Biochemist: The target is a DUF503 domain-containing protein from Candidatus Coatesbacteria, possibly just one domain of it: MLYVGVLEAELFIPEARSKKERRRVVNSLKERARSRYKIAAAEVGDADRLQAATLAFATAAGSCTTVEETLDTIERLVYSGEAEVTWIRRAVRSAEELWD

The starting binder is a nanobody, numbered sequentially along its chain: EVQLVESGGGLVQAGGSLGLSCSASGLTVSNYAMGWYRQAPGKQREFVARILGTFKIDYADTVKGRFTISRDNAKNTVYLQMNSLKPEDTAVYYCSSDVSPSETYWGQGTLVTVSS

Predicted starting complex, target first:
Amino acid sequence: MLYVGVLEAELFIPEARSKKERRRVVNSLKERARSRYKIAAAEVGDADRLQAATLAFATAAGSCTTVEETLDTIERLVYSGEAEVTWIRRAVRSAEELWD
Amino acid sequence: EVQLVESGGGLVQAGGSLGLSCSASGLTVSNYAMGWYRQAPGKQREFVARILGTFKIDYADTVKGRFTISRDNAKNTVYLQMNSLKPEDTAVYYCSSDVSPSETYWGQGTLVTVSS
């Protein structure tokens, strides 16, 4: 059965002094998620905030346990970066919840 | 409809302990940041503790080492264990859920009175 997991994280980037420096921090996290873990990653919300960003991640697998483990991995990834995580939410949904 | 219902408040002597519970409906506590705040008479509501995601727990400096936040996902309930209570801990304690960076749901609060 298909399971889909999502995670949204709000980041504070205390060392961002320019939009270019901010973009570098944000893109580094997105690329690490995509390249190393094959996880969909995107910036969402208002990108005009110099020292803050919202990142979204998504994954799918054939078991709820696999999706949950991947979300845990994503959570650890965002905690390991240069940015401070100020807020997170996450959820897992089954195919029955999606295909109505 | 999201509802957060606190319980466990009461009168306790200084040095004592008290456990608070927050029962949630309309949301799943494991999906969101969950926290406790308190408001003493004539003061602004202040942060006490929160669970952020799966692994991160934050405490206000004034309660570190005395208070413990925890979560029971099966019961959809968040707890605050308060030990070594002081009269300055007297307040109405509120459970919170930060469903987005700009949206927070609050319970009705439960009164904790710590007598000297």
């Amino acid at each position: 059965m298909l399971y889909v997991g999502v995670l949204e994280a709000e980041l504070f980037i205390p060392e961002a002094r320019s939009k270019k420096e901010r973009r570098r921090v944000v893109n580094s996290l997105k690329e690490r998620a995509r390249s190393r873990y094959k996880i969909a990653a995107a910036e969402v919300g208002d990108a005009d905030r110099l020292q803050a960003a919202t990142l979204a991640f998504a994954t799918a697998a054939g078991s709820c346990t696999t999706v949950e483990e991947t979300l845990d991995t994503i959570e650890r990834l965002v905690y390991s970066g240069e940015a401070e995580v100020t807020w997170i939410r996450r959820a897992v949904r089954s195919a029955e919840e999606l295909w109505d | 409809e999201v509802q957060l219902v606190e319980s466990g408040g009461g009168l306790v002597q200084a040095g004592g302990s008290l456990g608070l519970s927050c029962s949630a409906s309309g949301l799943t506590v494991s999906n969101y940041a969950m926290g406790w705040y308190r408001q003493a008479p004539g003061k602004q509501r202040e942060f006490v503790a929160r669970i952020l995601g799966t692994f991160k727990i934050d405490y206000a400096d004034t309660v570190k080492g005395r208070f413990t936040i925890s979560r029971d996902n099966a019961k959809n309930t968040v707890y605050l264990q308060m030990n070594s209570l002081k009269p300055e801990d007297t307040a109405v304690y509120y459970c919170s859920s930060d469903v987005s960076p700009s949206e927070t749901y609050w319970g009705q609060g439960t009164l904790v009175t710590v007598s000297s």

Where do they meet?

Structural biologist: At a helical surface of the target, bearing E68, D72, E75, R76 and Y79, and at neighbouring strands bearing E10 and V85 through A91. The binder's CDR2 spans helix and strand, while CDR1 and CDR3 follow the strands. All structures and binding outcomes here are computed predictions, not measurements.

Biochemist: The binder's S100, in CDR3, grazes the target's W87 and R89. Is S100V better, worse or equivalent?

Structural biologist: Predicted to be far worse, with no reliable placement on the target. Such light contacts don't explain that; perhaps a branched side chain disturbs the loop.

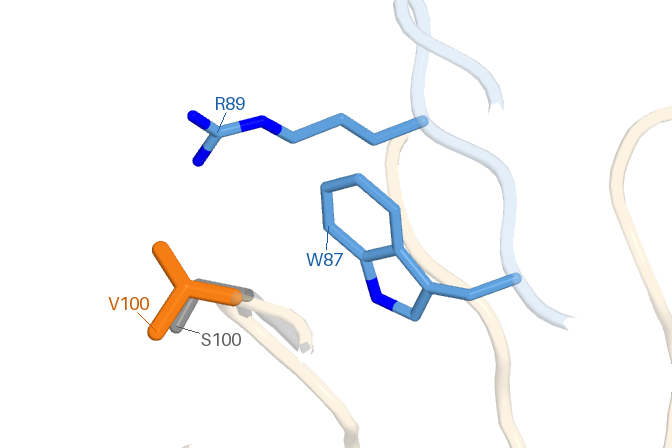
S100V near the target's W87 and R89, with the old side chain gray, the new one orange and target residues blue. In every panel, a dashed line is a polar contact in that particular model; the discussion ignores those that don't recur across predictions.

Biochemist: K56 in CDR2 rests against the target's Y79, and V99 in CDR3 makes a backbone hydrogen bond to its R89. After K56V+V99Y, how well does the nanobody bind?

Structural biologist: Probably far less well; the model cannot settle on a complex. Valine may be too short for Y79, or tyrosine too bulky for the loop.

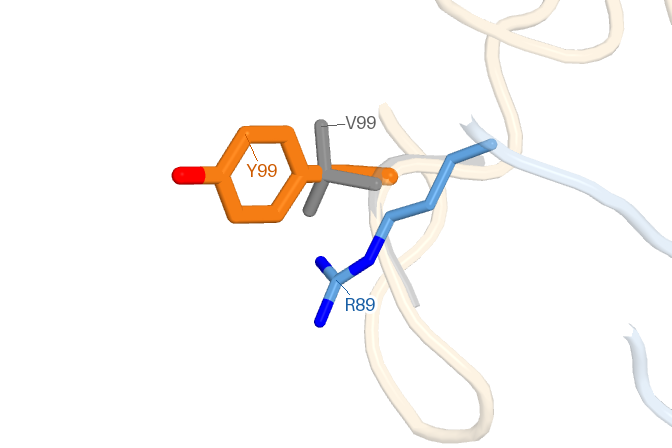
V99Y beside the target's R89.

Biochemist: In CDR2, L52 lies against the target's V85, T86 and W87, with a backbone hydrogen bond to Y79. G53 brushes its E75, Y79 and I88. Does L52I+G53A damage binding?

Structural biologist: It does, severely, in the prediction, and no dependable pose remains. Earlier branching at 52 or an added methyl at 53 could crowd the loop.

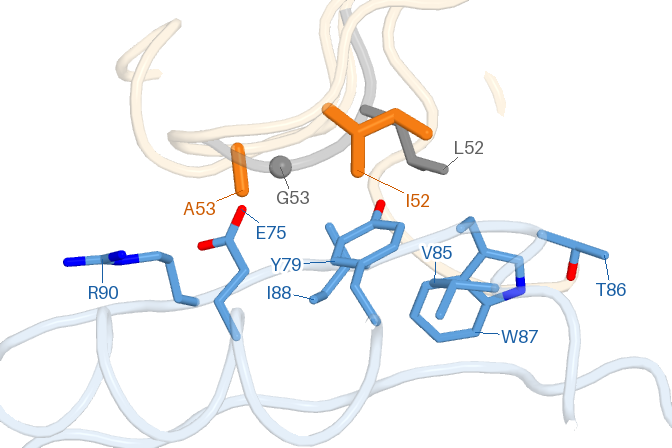
L52I+G53A among the target's E75, Y79 and V85 through I88.

Biochemist: K56G+P101R changes the lysine on the target's Y79 and the CDR3 proline against its E10 and W87. Enhancing, neutral or detrimental?

Structural biologist: Strongly detrimental to predicted affinity, leaving the binding mode uncertain. Glycine offers Y79 no side chain, and losing proline may loosen CDR3; either could be responsible.

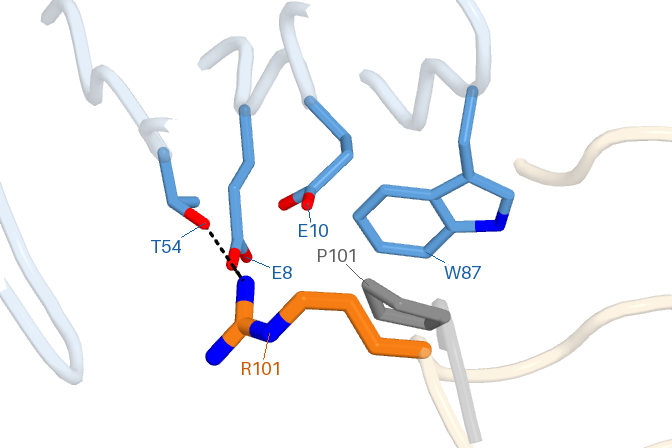
P101R near the target's E8, E10 and W87.

Biochemist: L52M+S100G replaces the leucine on the target's V85 to W87 and the serine skimming W87 and R89. Better, worse or equivalent?

Structural biologist: Equivalent, as modelled, so the starting design remains the running best. M52 keeps the strand contacts but loses the Y79 bond, and G100 only grazes R89. The binder's T54 trades a hydrogen bond with E75 for one with D72, and its R50 loses one to the T86 backbone. Gains and losses may cancel.

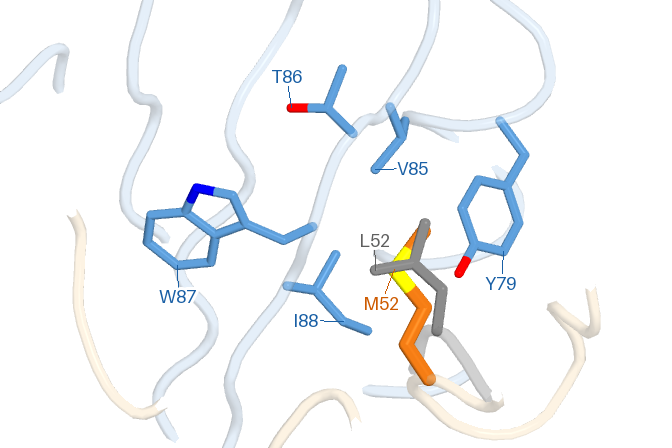
L52M beside the target's Y79 and V85 through I88.

Biochemist: F55 in CDR2 covers the target's D72, E75, R76 and Y79, with a backbone hydrogen bond to E75. D98 in CDR3 has one to W87. How is binding after F55G+D98Q?

Structural biologist: Probably much weaker, with no trustworthy docking. Stripping a broad ring off the helix is a plausible cause, though D98Q may contribute.

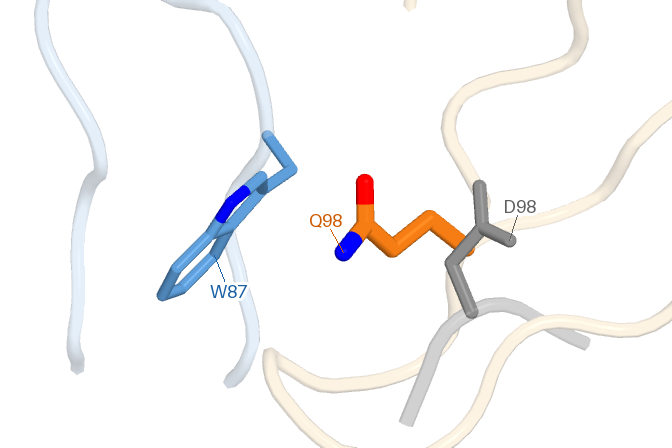
D98Q beside the target's W87.

Biochemist: Does L52M alone, replacing that leucine against the target's V85 to W87, harm binding?

Structural biologist: It doesn't; predicted binding improves, and this becomes the running best. M52 contacts T86, W87 and now I88, giving up V85 and the Y79 bond. The binder's T54 again swaps its E75 side-chain bond for D72, and F55 leaves Y79. Flexible, unbranched methionine probably fits the strand better, which suggests S100G offsets that benefit in the paired variant.

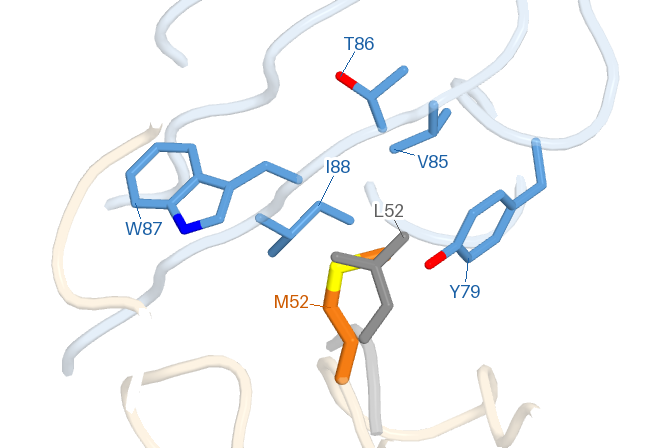
L52M against the target's Y79 and V85 through I88.

Biochemist: The binder's G53 now just brushes the target's E75. How would you classify G53K?

Structural biologist: Highly detrimental in the model, which finds no convincing pose. Despite the nearby acid, there may be no room for a side chain, or the loop may need glycine's backbone freedom.

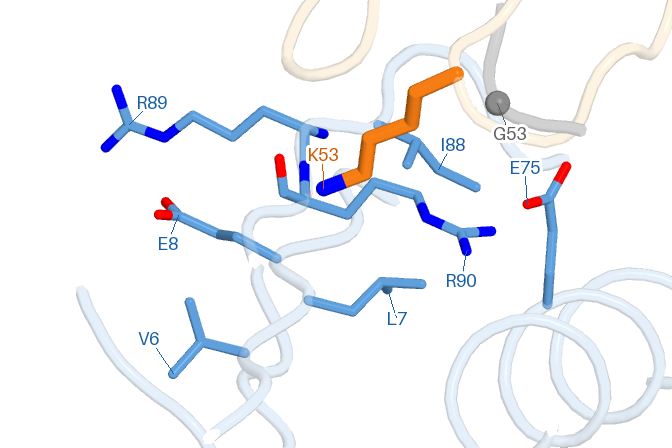
G53K laid onto the earlier design's pose, near the target's E8, E75 and I88 through R90.

Biochemist: M52 sits on the target's T86 to I88. The binder's T54 hydrogen-bonds to D72 and R90, and through its backbone to E75. Is M52I+T54L better, worse or equivalent?

Structural biologist: Far worse by prediction, with no secure placement. Leucine cannot make threonine's side-chain hydrogen bonds, and isoleucine may again fit poorly, but neither edit is isolated.

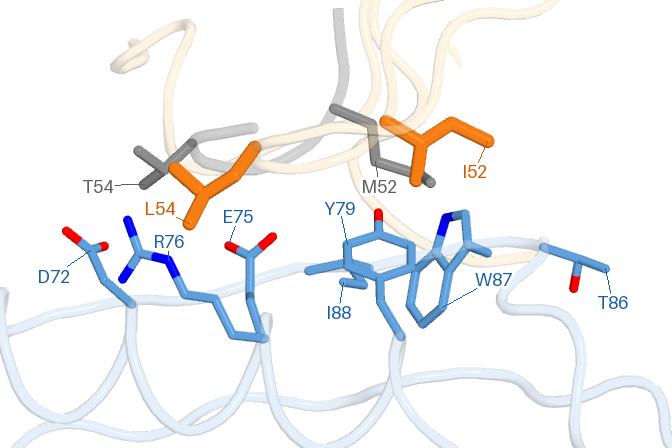
M52I+T54L near the target's D72, E75, Y79 and T86 through I88.

Biochemist: N31 in CDR1 touches the target's R90 and A91 and bonds to R90 backbone to backbone. How well does the N31T variant bind?

Structural biologist: Probably about as well as the running best, so it isn't kept. T31 retains that bond and adds another to the R90 backbone, but the packing goes, as does the bond from the binder's V99 to R89. The main chain seems to matter most here.

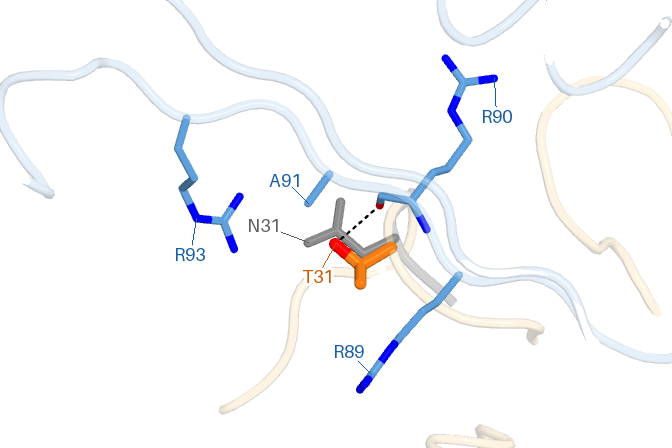
N31T beside the target's R89, R90, A91 and R93.

Biochemist: D98 has that backbone hydrogen bond to the target's W87. Does D98E damage binding?

Structural biologist: It doesn't; predicted binding is stable, and the running best stands. E98 makes the same bond, presumably because a main-chain contact tolerates a slightly longer acid.

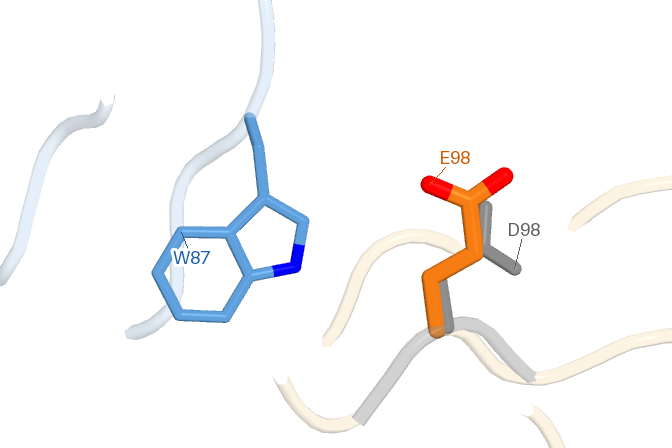
D98E beside the target's W87.

Biochemist: M52Y+S100L changes the methionine on the target's T86 to I88 and the serine grazing W87. Enhancing, neutral or detrimental?

Structural biologist: Predicted to be very detrimental, without a credible complex. A rigid ring may not fit where methionine does, and leucine may crowd CDR3.

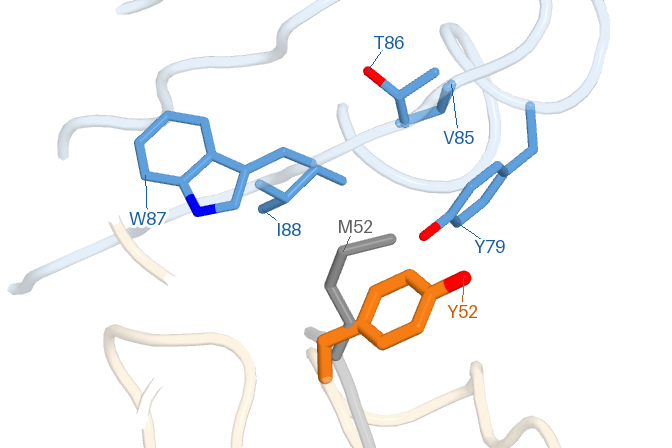
M52Y laid onto the earlier design's pose, near the target's Y79 and V85 through I88.

Biochemist: Y32 in CDR1 leans on the target's R89, which V99 holds by a backbone bond. Is Y32L+V99L better, worse or equivalent?

Structural biologist: Much worse, the model suggests, and the pose becomes unreliable. Aromatic rings pair well with arginine, so losing tyrosine could be costly, though both edits affect R89's surroundings.

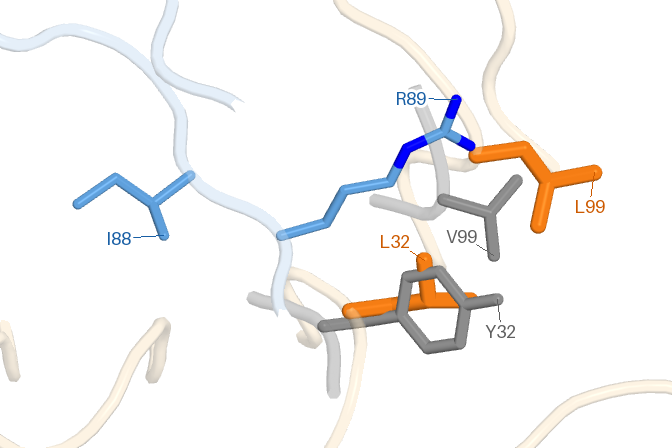
Y32L+V99L around the target's I88 and R89.

Biochemist: Y32R+G53N replaces that tyrosine on R89 and the glycine by the target's E75. How is binding afterwards?

Structural biologist: Probably far poorer, with no clear binding mode. R32 would put positive charge beside R89, and N53 adds bulk where lysine already fares badly.

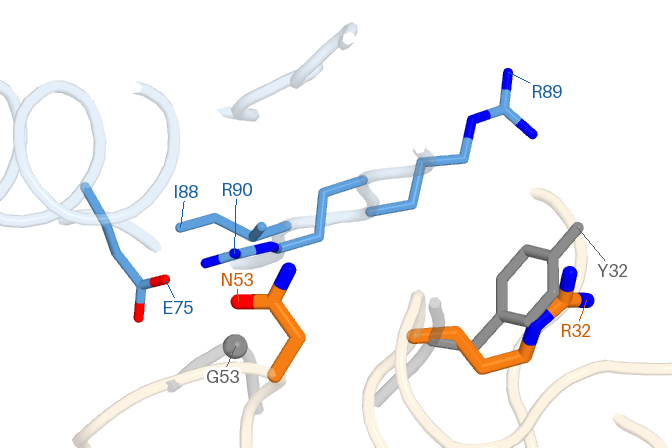
Y32R+G53N laid onto the earlier design's pose, near the target's E75 and I88 through R90.

Biochemist: T54 bonds to the target's D72, E75 and R90, while K56 rests on its Y79. Does T54R+K56R hurt binding?

Structural biologist: It doesn't; modelled binding improves, and both edits enter the running best. R54 forms salt bridges with E68 and D72 and keeps the backbone bond to E75, though it lies near the like-charged R90. R56 stays on Y79 and hydrogen-bonds to the V85 backbone. Long cationic side chains plausibly suit this acidic helix and its tyrosine, but the credit can't be divided.

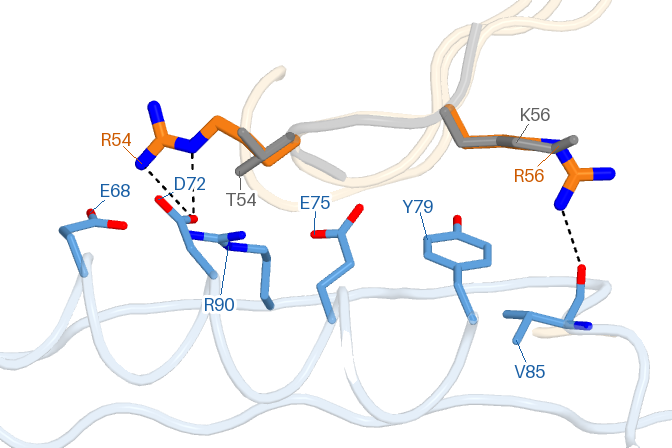
T54R+K56R with the target's E68, D72, E75, Y79, V85 and R90.

Biochemist: In CDR1, N31 contacts the target's R90 and A91, and A33 only skims W87 and I88. How would you classify N31T+A33P?

Structural biologist: Enhancing for predicted affinity, making it the running best. P33 nestles against W87 and I88, and T31 keeps the backbone bond to R90, although V99 loses its bond to R89. N31T alone is neutral in an earlier background, so proline is the likelier contributor, perhaps by filling space and stiffening the loop.

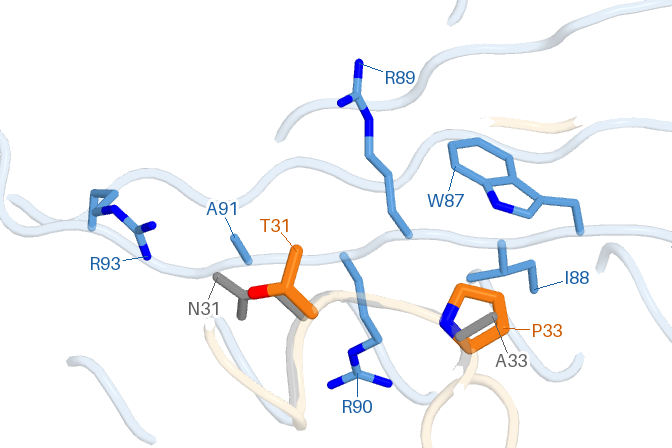
N31T+A33P along the target's W87 through A91.

Biochemist: R54 bridges the target's E68 and D72, while V99 now just grazes W87 and R89. Is R54K+V99N better, worse or equivalent?

Structural biologist: Predicted to be far worse, so neither edit is kept. K54 holds D72 and the backbone bond to E75 but misses E68, and N99 touches as lightly as valine. Arginine's broader charged group may be needed to span both acids, though N99 could also unsettle CDR3.

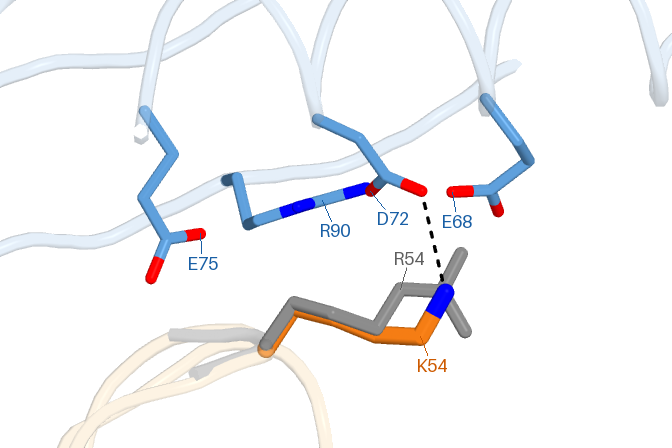
R54K near the target's E68, D72, E75 and R90.

Biochemist: Which design is best overall?

Structural biologist: The one carrying N31T+A33P+L52M+T54R+K56R, with a confidently modelled interface and far better predicted binding than the start: EVQLVESGGGLVQAGGSLGLSCSASGLTVSTYPMGWYRQAPGKQREFVARIMGRFRIDYADTVKGRFTISRDNAKNTVYLQMNSLKPEDTAVYYCSSDVSPSETYWGQGTLVTVSS

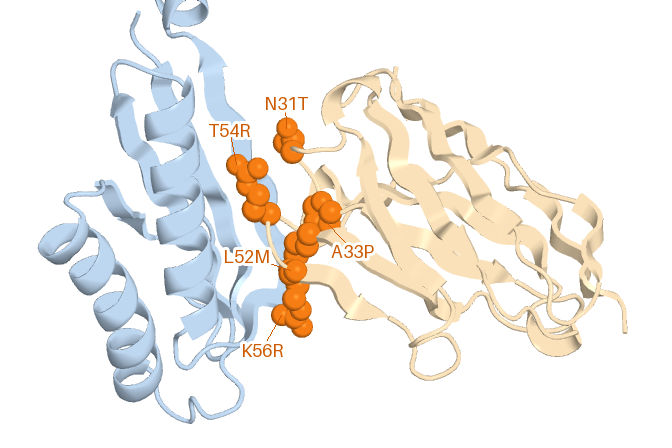
The whole final complex, with the target pale blue, the binder pale orange and side chains that differ from the start as orange spheres.

Biochemist: So what does this target want from a binder?

Structural biologist: Along the strand, the predictions favor hydrogen bonds involving the main chain, from binder position 31 to the target's R90, R50 to T86, and 98 and 100 to W87. They also favor snug nonpolar packing: methionine at 52 on T86 to I88, and prolines at 33 and 101 against W87. On the helix, they favor arginine at 54 for E68 and D72, phenylalanine at 55, and a long cationic side chain at 56 over Y79. Keep the aromatic Y32 against R89.

Threonine at 31 and glutamate at 98 appear tolerated. Avoid lysine at 53 and valine at 100, each very harmful alone in the model; glycine and serine are the safer choices. Be wary of isoleucine or tyrosine at 52, shortening 55 or 56, and replacing Y32, V99 or P101, although that evidence comes only from paired edits.